# Mutating a nanobody against eIF4E

The target is translation initiation factor eIF4E from Cyanidiaceae.

Target sequence: MTGDQGSNETEQEKSVHPLQFSWTFWYDMPRGIKPSQENWSNNVKAFAEIDSVEKFWAVINNIVEPSRLPPGSNLHVFKQGIRPEWEDAMNEAGGKWVVTLPKKELARIDEFWLNSLIAILGEHFEAKASDDICGFVVSVRRDKGRLALWNKSALREDLRRSIGKRWREVLCERGLPRDLELEYMVHKDAMAYDRSYVGKALDRL

Starting nanobody, numbered sequentially along the chain: QVQLVESGGGLVQVGGSLRLSCVVSGSTFRYLTVGWYRQAPGKRREMVADISGFGTTNYAGSVKGRFTISRDNAKKTSYLQMNNVKPEDTGVYYCRLSGLIVYWGQGTQVTVSS

Computed backbone of the complex, before any changes:
């Protein structure tokens, strides 16, 4: 929001506040079976769709926070019509900004996750950057957490850096240590290594 | 309907103290960032302090060490403790609740007199 006082009062009085895009929430937890493309698709479950501020909070108020999910869990929030898989047509040429939270920052994962969602769903990015965003993933592991912001145009440096710089601001405003880097990973590179996170970062912030 | 009601404003002498309160109704308070902004005549409204639903605080440089923000989620209330006030602290203080949209209170006047 641009902070317009008149616009704020008008929005404040509405009974329903639409989001710019519709979003789908997904959950998965791999169960130790060696992943394949088909196994990944069958294990990822959509559980909510939202298109308004009110529906967003209805979901948030009724789900388990990332910090309380079993290790191995992933939560995905993607624009309606885009699956949270790199094989989706909208993700195929894309990539993701990733921040890895070490154990000492893991207590803060819920705050980083929620504030990132608010910025993404609330359109706190430049318009062209926001149009390029596909979705957002939090991954919970025993000794670390990951937050990943996906976009469709990995090779559009202007768009990926606009997204990454704004996202770093959001995270740092809430206390992310400035020595933690965001790394940009191209989806095609991850596919080439037969693991989702083994490739070299294309970009860093 | 979301409402933010500020209280505790008034006249305070330089070097004195004042405590502002903001009571929020009609919304999920726990996850939202609540903050205090102020506006002096002829100036832009500026951030003073905010506190996230998770307890993370931010302060404007001009009030660091003098003002303390806190929240009570059970009472859906934010407090701004203003200590060692200065003439430049004079203005209308607004409570702001922010998430996907922003809610403002009506404001409460603080006047620092010498």
């Amino acid at each position: 929001m641009t902070g317009d006082q008149g616009s704020n009062e008008t929005e404040q009085e509405k009974s329903v506040h639409p989001l710019q895009f519709s979003w789908t929430f997904w959950y998965d937890m791999p169960r130790g079976i060696k992943p394949s493309q088909e196994n990944w698709s069958n294990n990822v479950k959509a559980f909510a769709e939202i298109d308004s501020v009110e529906k967003f909070w209805a979901v948030i108020n009724n789900i388990v926070e990332p910090s309380r999910l079993p290790p191995g869990s992933n939560l995905h929030v993607f624009k309606q019509g885009i699956r949270p898989e790199w094989e989706d047509a909208m993700n195929e040429a894309g990539g993701k900004w990733v921040v890895t939270l070490p154990k000492k920052e893991l207590a803060r994962i819920d705050e980083f996750w929620l504030n990132s969602l608010i910025a993404i769903l609330g359109e706190h990015f430049e318009a062209k950057a926001s149009d390029d965003i596909c979705g957002f993933v939090v991954s919970v592991r025993r000794d670390k957490g990951r937050l990943a912001l996906w976009n469709k145009s990995a090779l559009r440096e202007d768009l990926r850096r606009s997204i990454g710089k704004r996202w770093r601001e959001v995270l740092c405003e809430r206390g992310l240590p400035r020595d933690l880097e965001l790394e940009y990973m191209v989806h095609k590179d991850a596919m080439a290594y037969d693991r989702s996170y083994v490739g070299k970062a294309l970009d860093r912030l | 309907q979301v409402q933010l009601v500020e209280s505790g404003g008034g006249l305070v002498q330089v070097g004195g103290s004042l405590r502002l309160s903001c009571v929020v109704s009609g919304s999920t308070f726990r996850y939202l960032t609540v903050g205090w902004y102020r506006q002096a005549p002829g100036k832009r409204r500026e951030m003073v302090a905010d506190i996230s639903g998770f307890g993370t605080t931010n302060y404007a440089g001009s009030v660091k060490g003098r003002f303390t923000i806190s929240r009570d989620n059970a009472k859906k209330t934010s407090y701004l403790q203003m200590n060692n006030v200065k003439p430049e602290d004079t203005g209308v203080y607004y409570c702001r609740l922010s998430g996907l949209i922003v809610y403002w209170g009506q404001g409460t006047q603080v006047t620092v007199s010498s």

Every structure and outcome here is computed, and none is measured.

## Y31I

Binder Y31, in CDR1, lies against target W57, I60 and L114 and hydrogen-bonds to E65. With isoleucine there, predicted affinity falls, and the starting design remains the current lead. The mutant cannot be placed reliably, but isoleucine probably lacks the reach and polar tip this site needs.

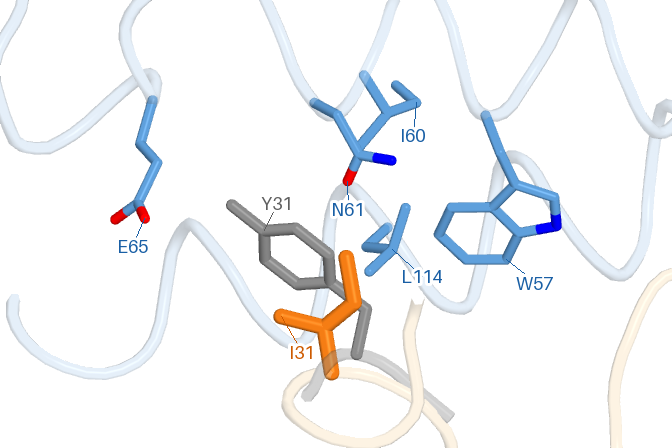
Y31I laid onto the earlier pose, with the old side chain gray, the new one orange, and target W57, I60, N61, E65 and L114 blue. Each close-up shows one of several predicted models, with close polar atoms joined by dashes; the description keeps to bonds found in a majority of the models.

## R30H

Next door, binder R30 forms a salt bridge with target E65. The histidine mutant underperforms in silico. Its pose is uncertain, though a shorter, mostly neutral side chain would be a poor partner for the glutamate.

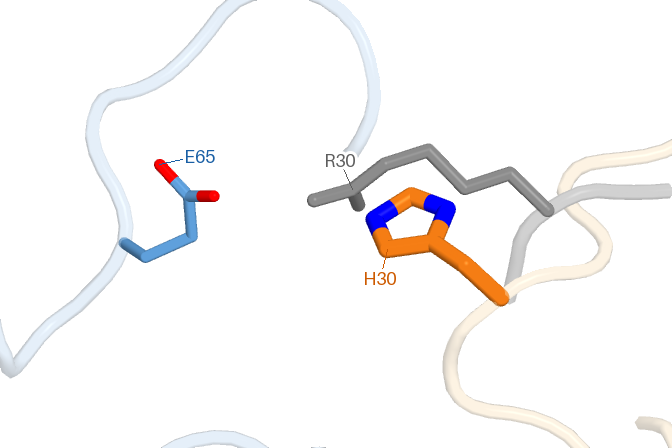
R30H beside target E65.

## R30F

Phenylalanine now replaces the same arginine opposite target E65. Predicted binding is weaker, and no dependable pose emerges. Both replacements give up a long, positively charged side chain, which may be their shared problem.

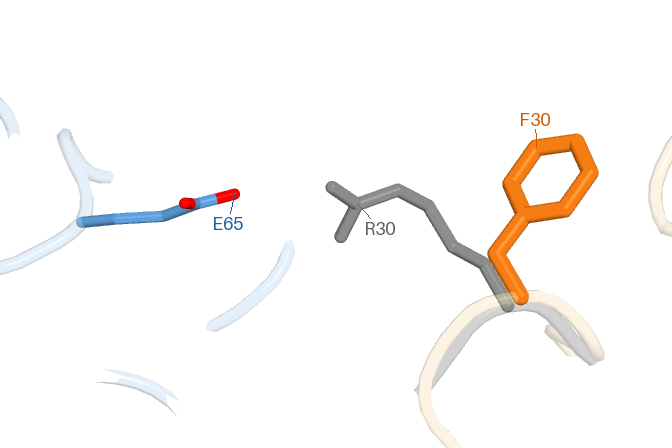
R30F laid onto the earlier pose, with target E65.

## F54L

In CDR2, binder F54 rests on target D110, E111 and L114. Leucine comes out behind in the prediction. There is no trustworthy geometry to inspect, but a broad ring may cover this helical surface better than a smaller side chain can.

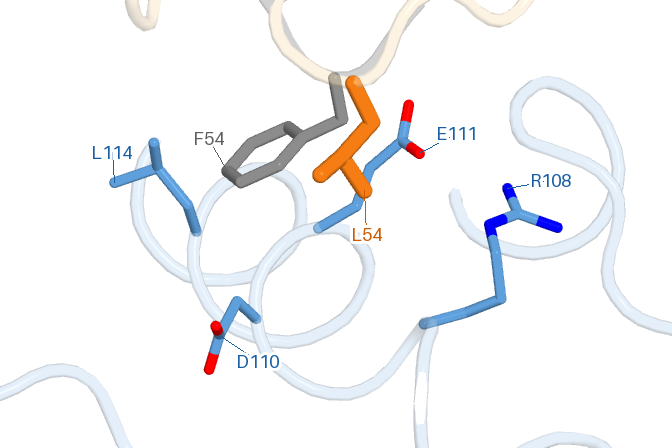
F54L laid onto the earlier pose, with target R108, D110, E111 and L114.

## T33Y

Binder T33 hydrogen-bonds to target R174. Changing it to tyrosine is predicted to destabilize the complex. The mutant's placement is unresolved, so crowding by the much larger ring is only a guess.

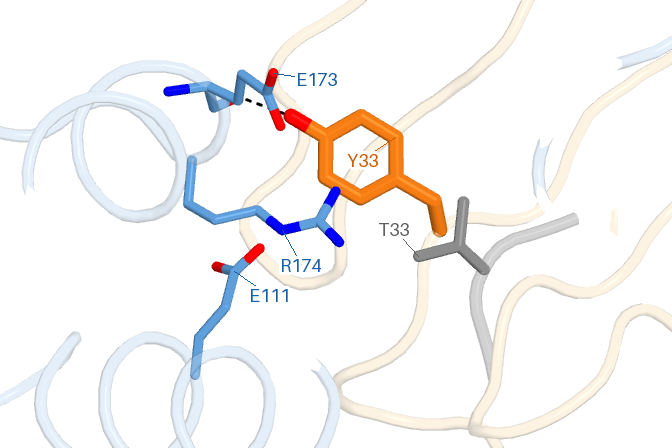
T33Y near target E111, E173 and R174.

## Y103F

This mutation removes the hydroxyl from binder Y103, a CDR3 residue lying against target Q12. Predicted affinity rises sharply, and the mutant becomes the current lead.

F103 still touches Q12. Elsewhere, the backbone of binder V2 gains hydrogen bonding to Q12, and binder L100 reaches target G122. Losing the hydroxyl may let the nanobody settle closer without having to strip water from that polar group.

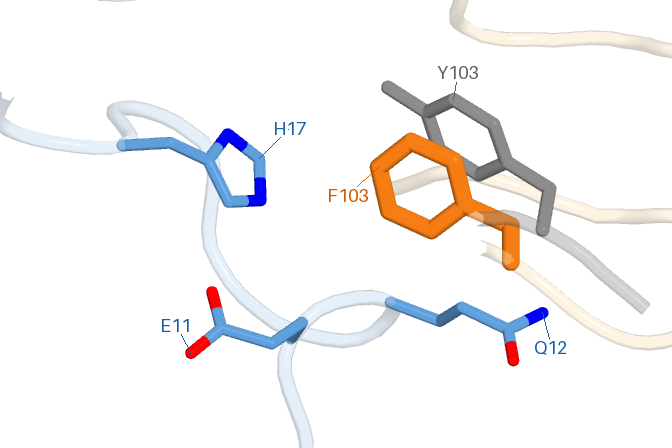
Y103F with target E11, Q12 and H17.

## Y31R

Arginine replaces binder Y31, whose ring contacts target W57, I60 and L114 and whose hydroxyl bonds to E65. The mutant outperforms the current lead in silico, so Y31R is carried forward with Y103F.

R31 keeps the contacts with W57 and L114 and hydrogen-bonds to target N61. Like tyrosine, and unlike isoleucine, arginine offers a long nonpolar stretch ending in a polar group. Its charge may also suit the nearby E65.

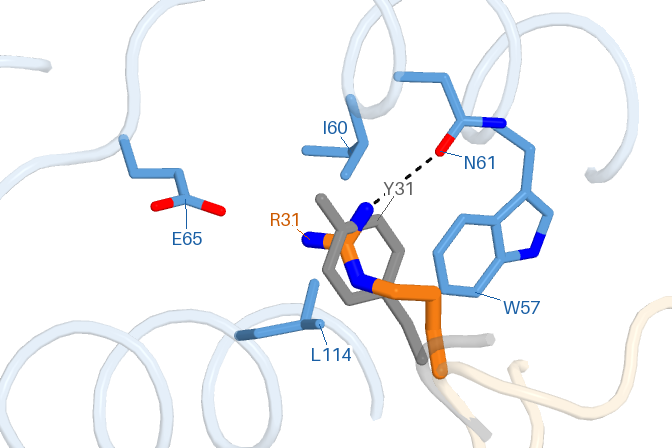
Y31R among target W57, I60, N61, E65 and L114.

## F54S

Binder F54, spread over target D110, E111 and L114, is cut back to serine. Predicted binding is much weaker. S54 hydrogen-bonds to E111, but that apparently cannot replace the ring's packing, consistent with the leucine result. Farther away, binder V2 loses contacts with target Q12, and binder I101 leaves target E11.

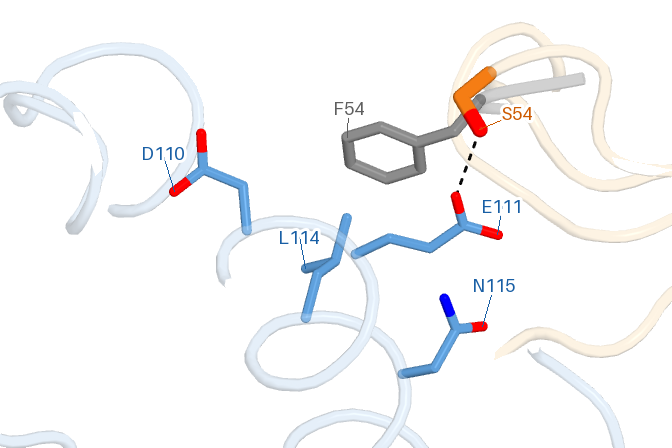
F54S with target D110, E111, L114 and N115.

## I101V

In the current lead, binder I101 touches target E11, H17 and V53. Shortening it to valine leaves predicted affinity essentially unchanged, and isoleucine is retained. V101 contacts only E11, suggesting that this position's contacts with H17 and V53 contribute little.

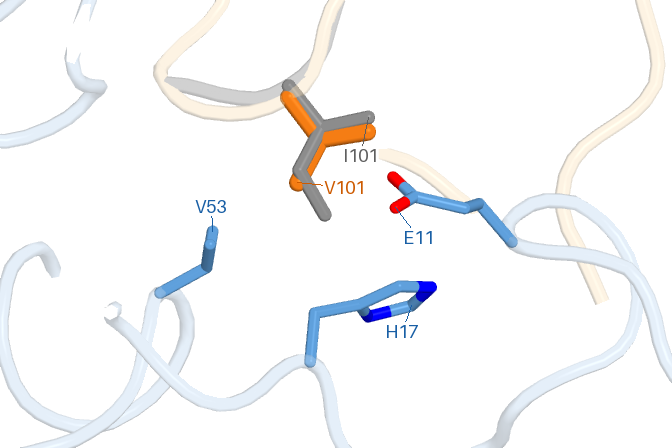
I101V with target E11, H17 and V53.

## L32I

Binder L32 sits against target W57, and isoleucine moves its branch point nearer the backbone. This mutant comes out ahead in the prediction and becomes the current lead.

I32 still meets W57, while binder L100 loses contact with target L19. These contacts do not explain the gain. Possibly the more restricted side chain fits the tryptophan better or steadies CDR1.

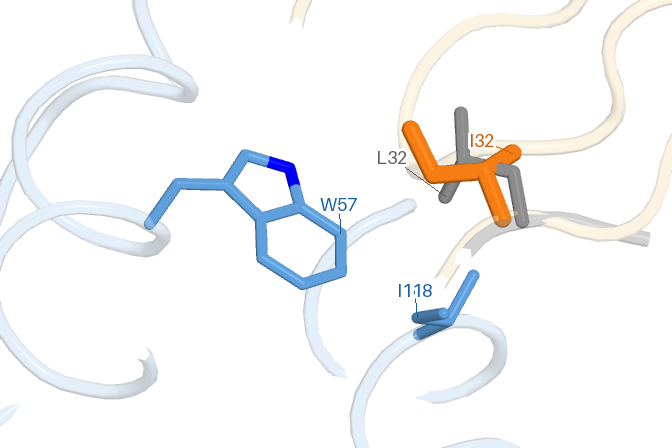
L32I beside target W57 and I118.

## N58Q + G99S

Binder N58, in CDR2, hydrogen-bonds to the backbone of target E173, while the backbone of binder G99, in CDR3, bonds to target H124. Changing them together to glutamine and serine is predicted to stabilize the complex, and both mutations are kept.

Q58 lies along target R174, and S99 hydrogen-bonds to target W57. Binder T28 gains a hydrogen bond to target N61, and binder F103 moves from target E11 to H17. Binder R31 and I101 lose contact with target W57 and V53, respectively. The added polar contacts around W57 could help, but neither mutation is tested alone, so neither can take the credit.

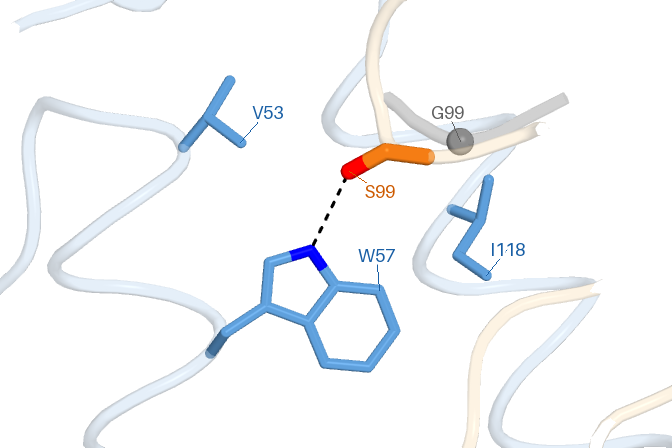
G99S with target V53, W57 and I118.

## I32T

Threonine keeps the branching of binder I32 but puts a hydroxyl where that residue meets target W57. Predicted affinity falls. T32 still touches W57, and binder V2, R31 and I101 even gain contacts. The likely cost is a smaller, more polar surface against the indole.

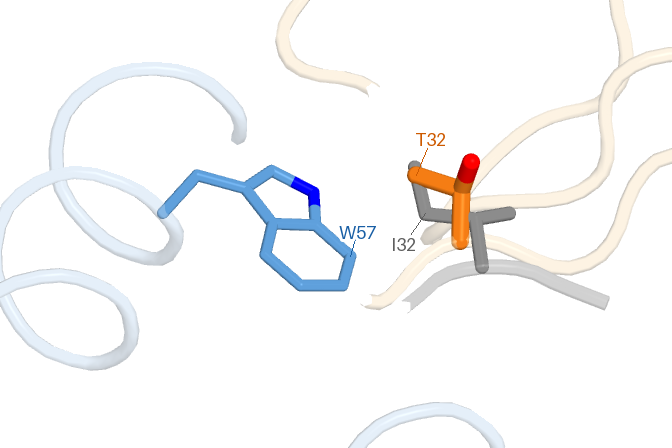
I32T beside target W57.

## L100Q

Binder L100 nestles among target V53, F56, I118, L121 and G122, with its backbone hydrogen-bonded to H124. The glutamine mutant comes out far behind in the prediction and has no reliable pose. Burying an amide in this hydrophobic hollow would probably cost hydration with little in return.

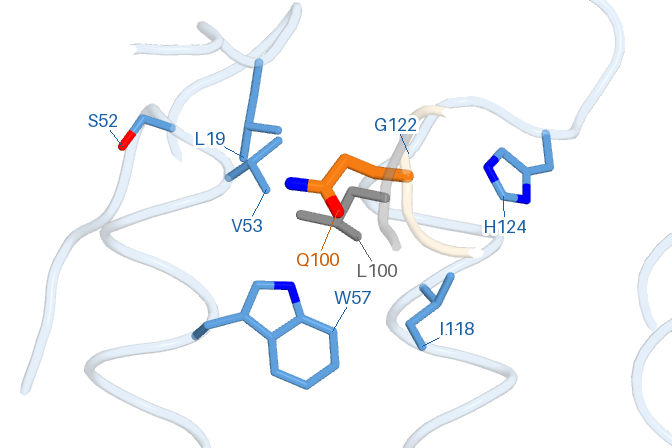
L100Q laid onto the earlier pose, with target L19, S52, V53, W57, I118, G122 and H124.

## I32F

An aromatic ring replaces binder I32 against target W57. The mutant underperforms by a wide margin in silico.

F32 contacts W57, and binder R31 and S99 gain packing there. However, binder T28 loses both target W57 and N61, and binder L100 loses target G122. The ring seems too bulky to fit without displacing its neighbours.

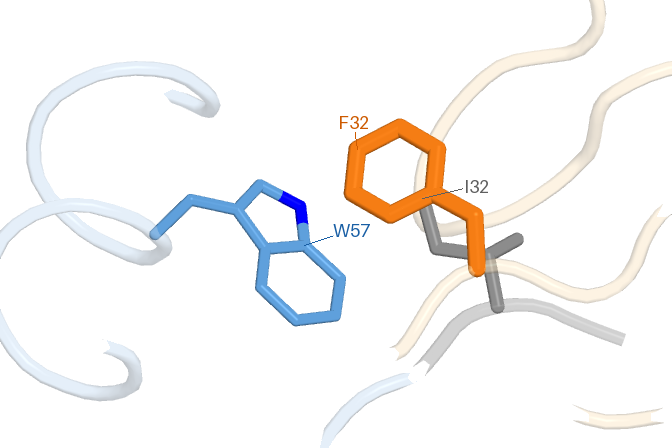
I32F beside target W57.

## F103L

Binder F103, which now leans on target H17, becomes leucine. Predicted binding is weaker. L103 makes no lasting contact with the target, although binder R31 regains target W57. Leucine probably lacks the reach and flat face needed to engage the histidine.

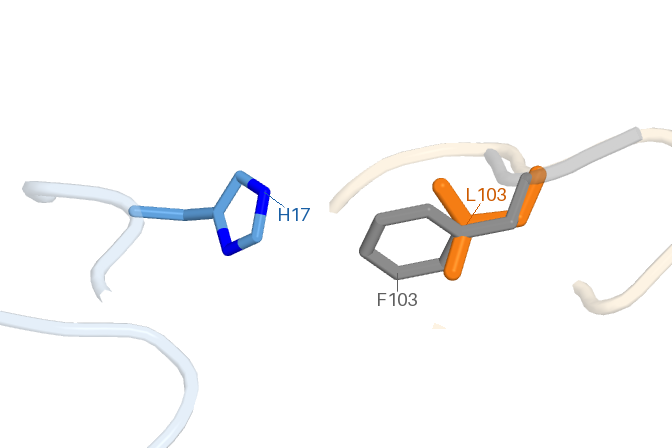
F103L near target H17.

## I32R

Arginine brings length and charge to binder position 32, where isoleucine contacts target W57. Predicted affinity falls steeply.

R32 still lies against W57, but the nanobody shifts. Binder T28 loses target W57 and N61, and binder S99 trades its hydrogen bond to W57 for packing on W57 and target I118. Taken with the other mutants here, this suggests a snug site for a medium-sized aliphatic residue.

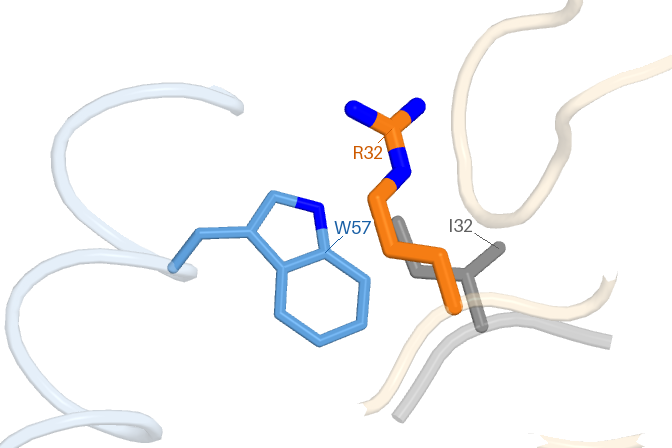
I32R beside target W57.

## S52P

Binder S52, in CDR2, hydrogen-bonds to target E111. Proline at this position is predicted to destabilize the complex.

P52 only grazes target R174, and binder T56 also loses its bond to E111. CDR1 contacts rearrange too, with binder R31 leaving target L114 for W57 and I60. Proline has no hydrogen-bond donor and constrains the backbone, which plausibly loosens the loop's hold on E111.

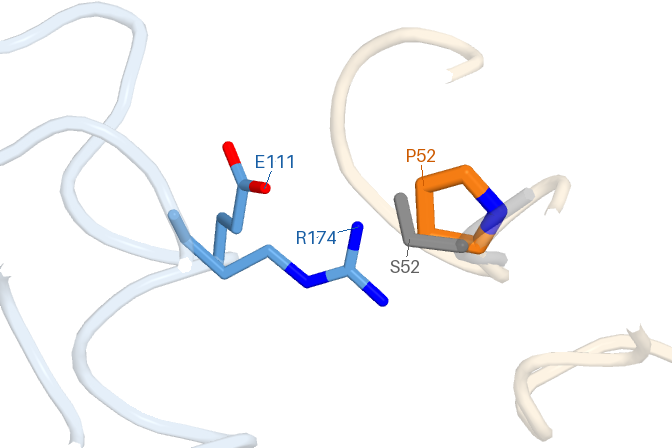
S52P with target E111 and R174.

## Y31R + L32I + N58Q + G99S + Y103F

The best design of the run combines these mutations. Its predicted binding is much stronger than that of the starting nanobody, and its interface is modelled with confidence.

Final sequence: QVQLVESGGGLVQVGGSLRLSCVVSGSTFRRITVGWYRQAPGKRREMVADISGFGTTQYAGSVKGRFTISRDNAKKTSYLQMNNVKPEDTGVYYCRLSSLIVFWGQGTQVTVSS

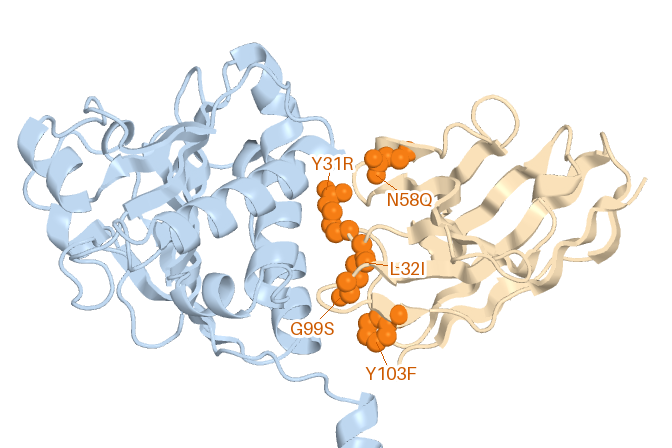
The whole final complex, with the target pale blue, the binder pale orange and the side chains that differ from the start as orange spheres.

## What the predictions favor

The modelled interface centres on target W57 and the hydrophobic hollow lined by V53, F56, I118 and L121. The predictions favor leucine over glutamine at binder position 100 to fill that hollow, and isoleucine at 32 against W57. Around this core, binder S99 hydrogen-bonds to W57 and binder T28 to target N61. Binder position 31 suits a long side chain with a polar end. In the final model R31 rests on target L114 and forms the salt bridge to target E65 that binder R30 makes at the start.

In CDR2, the predictions favor a ring at 54 over target D110, E111 and L114, with binder S52 and T56 donating hydrogen bonds to E111. Target R174 pairs with binder D50 and lies against binder Q58, although Q58 and S99 are supported only as a pair. At the edge by target H17, phenylalanine is preferred at binder position 103, while 101 accepts isoleucine or valine.

The changes to avoid in the binder are a polar residue at 100, a bulky or polar one at 32, smaller side chains at 31 or 54, leucine at 103 and proline at 52. In the starting background, losing the arginine at 30 or placing tyrosine at 33 also lowers predicted affinity.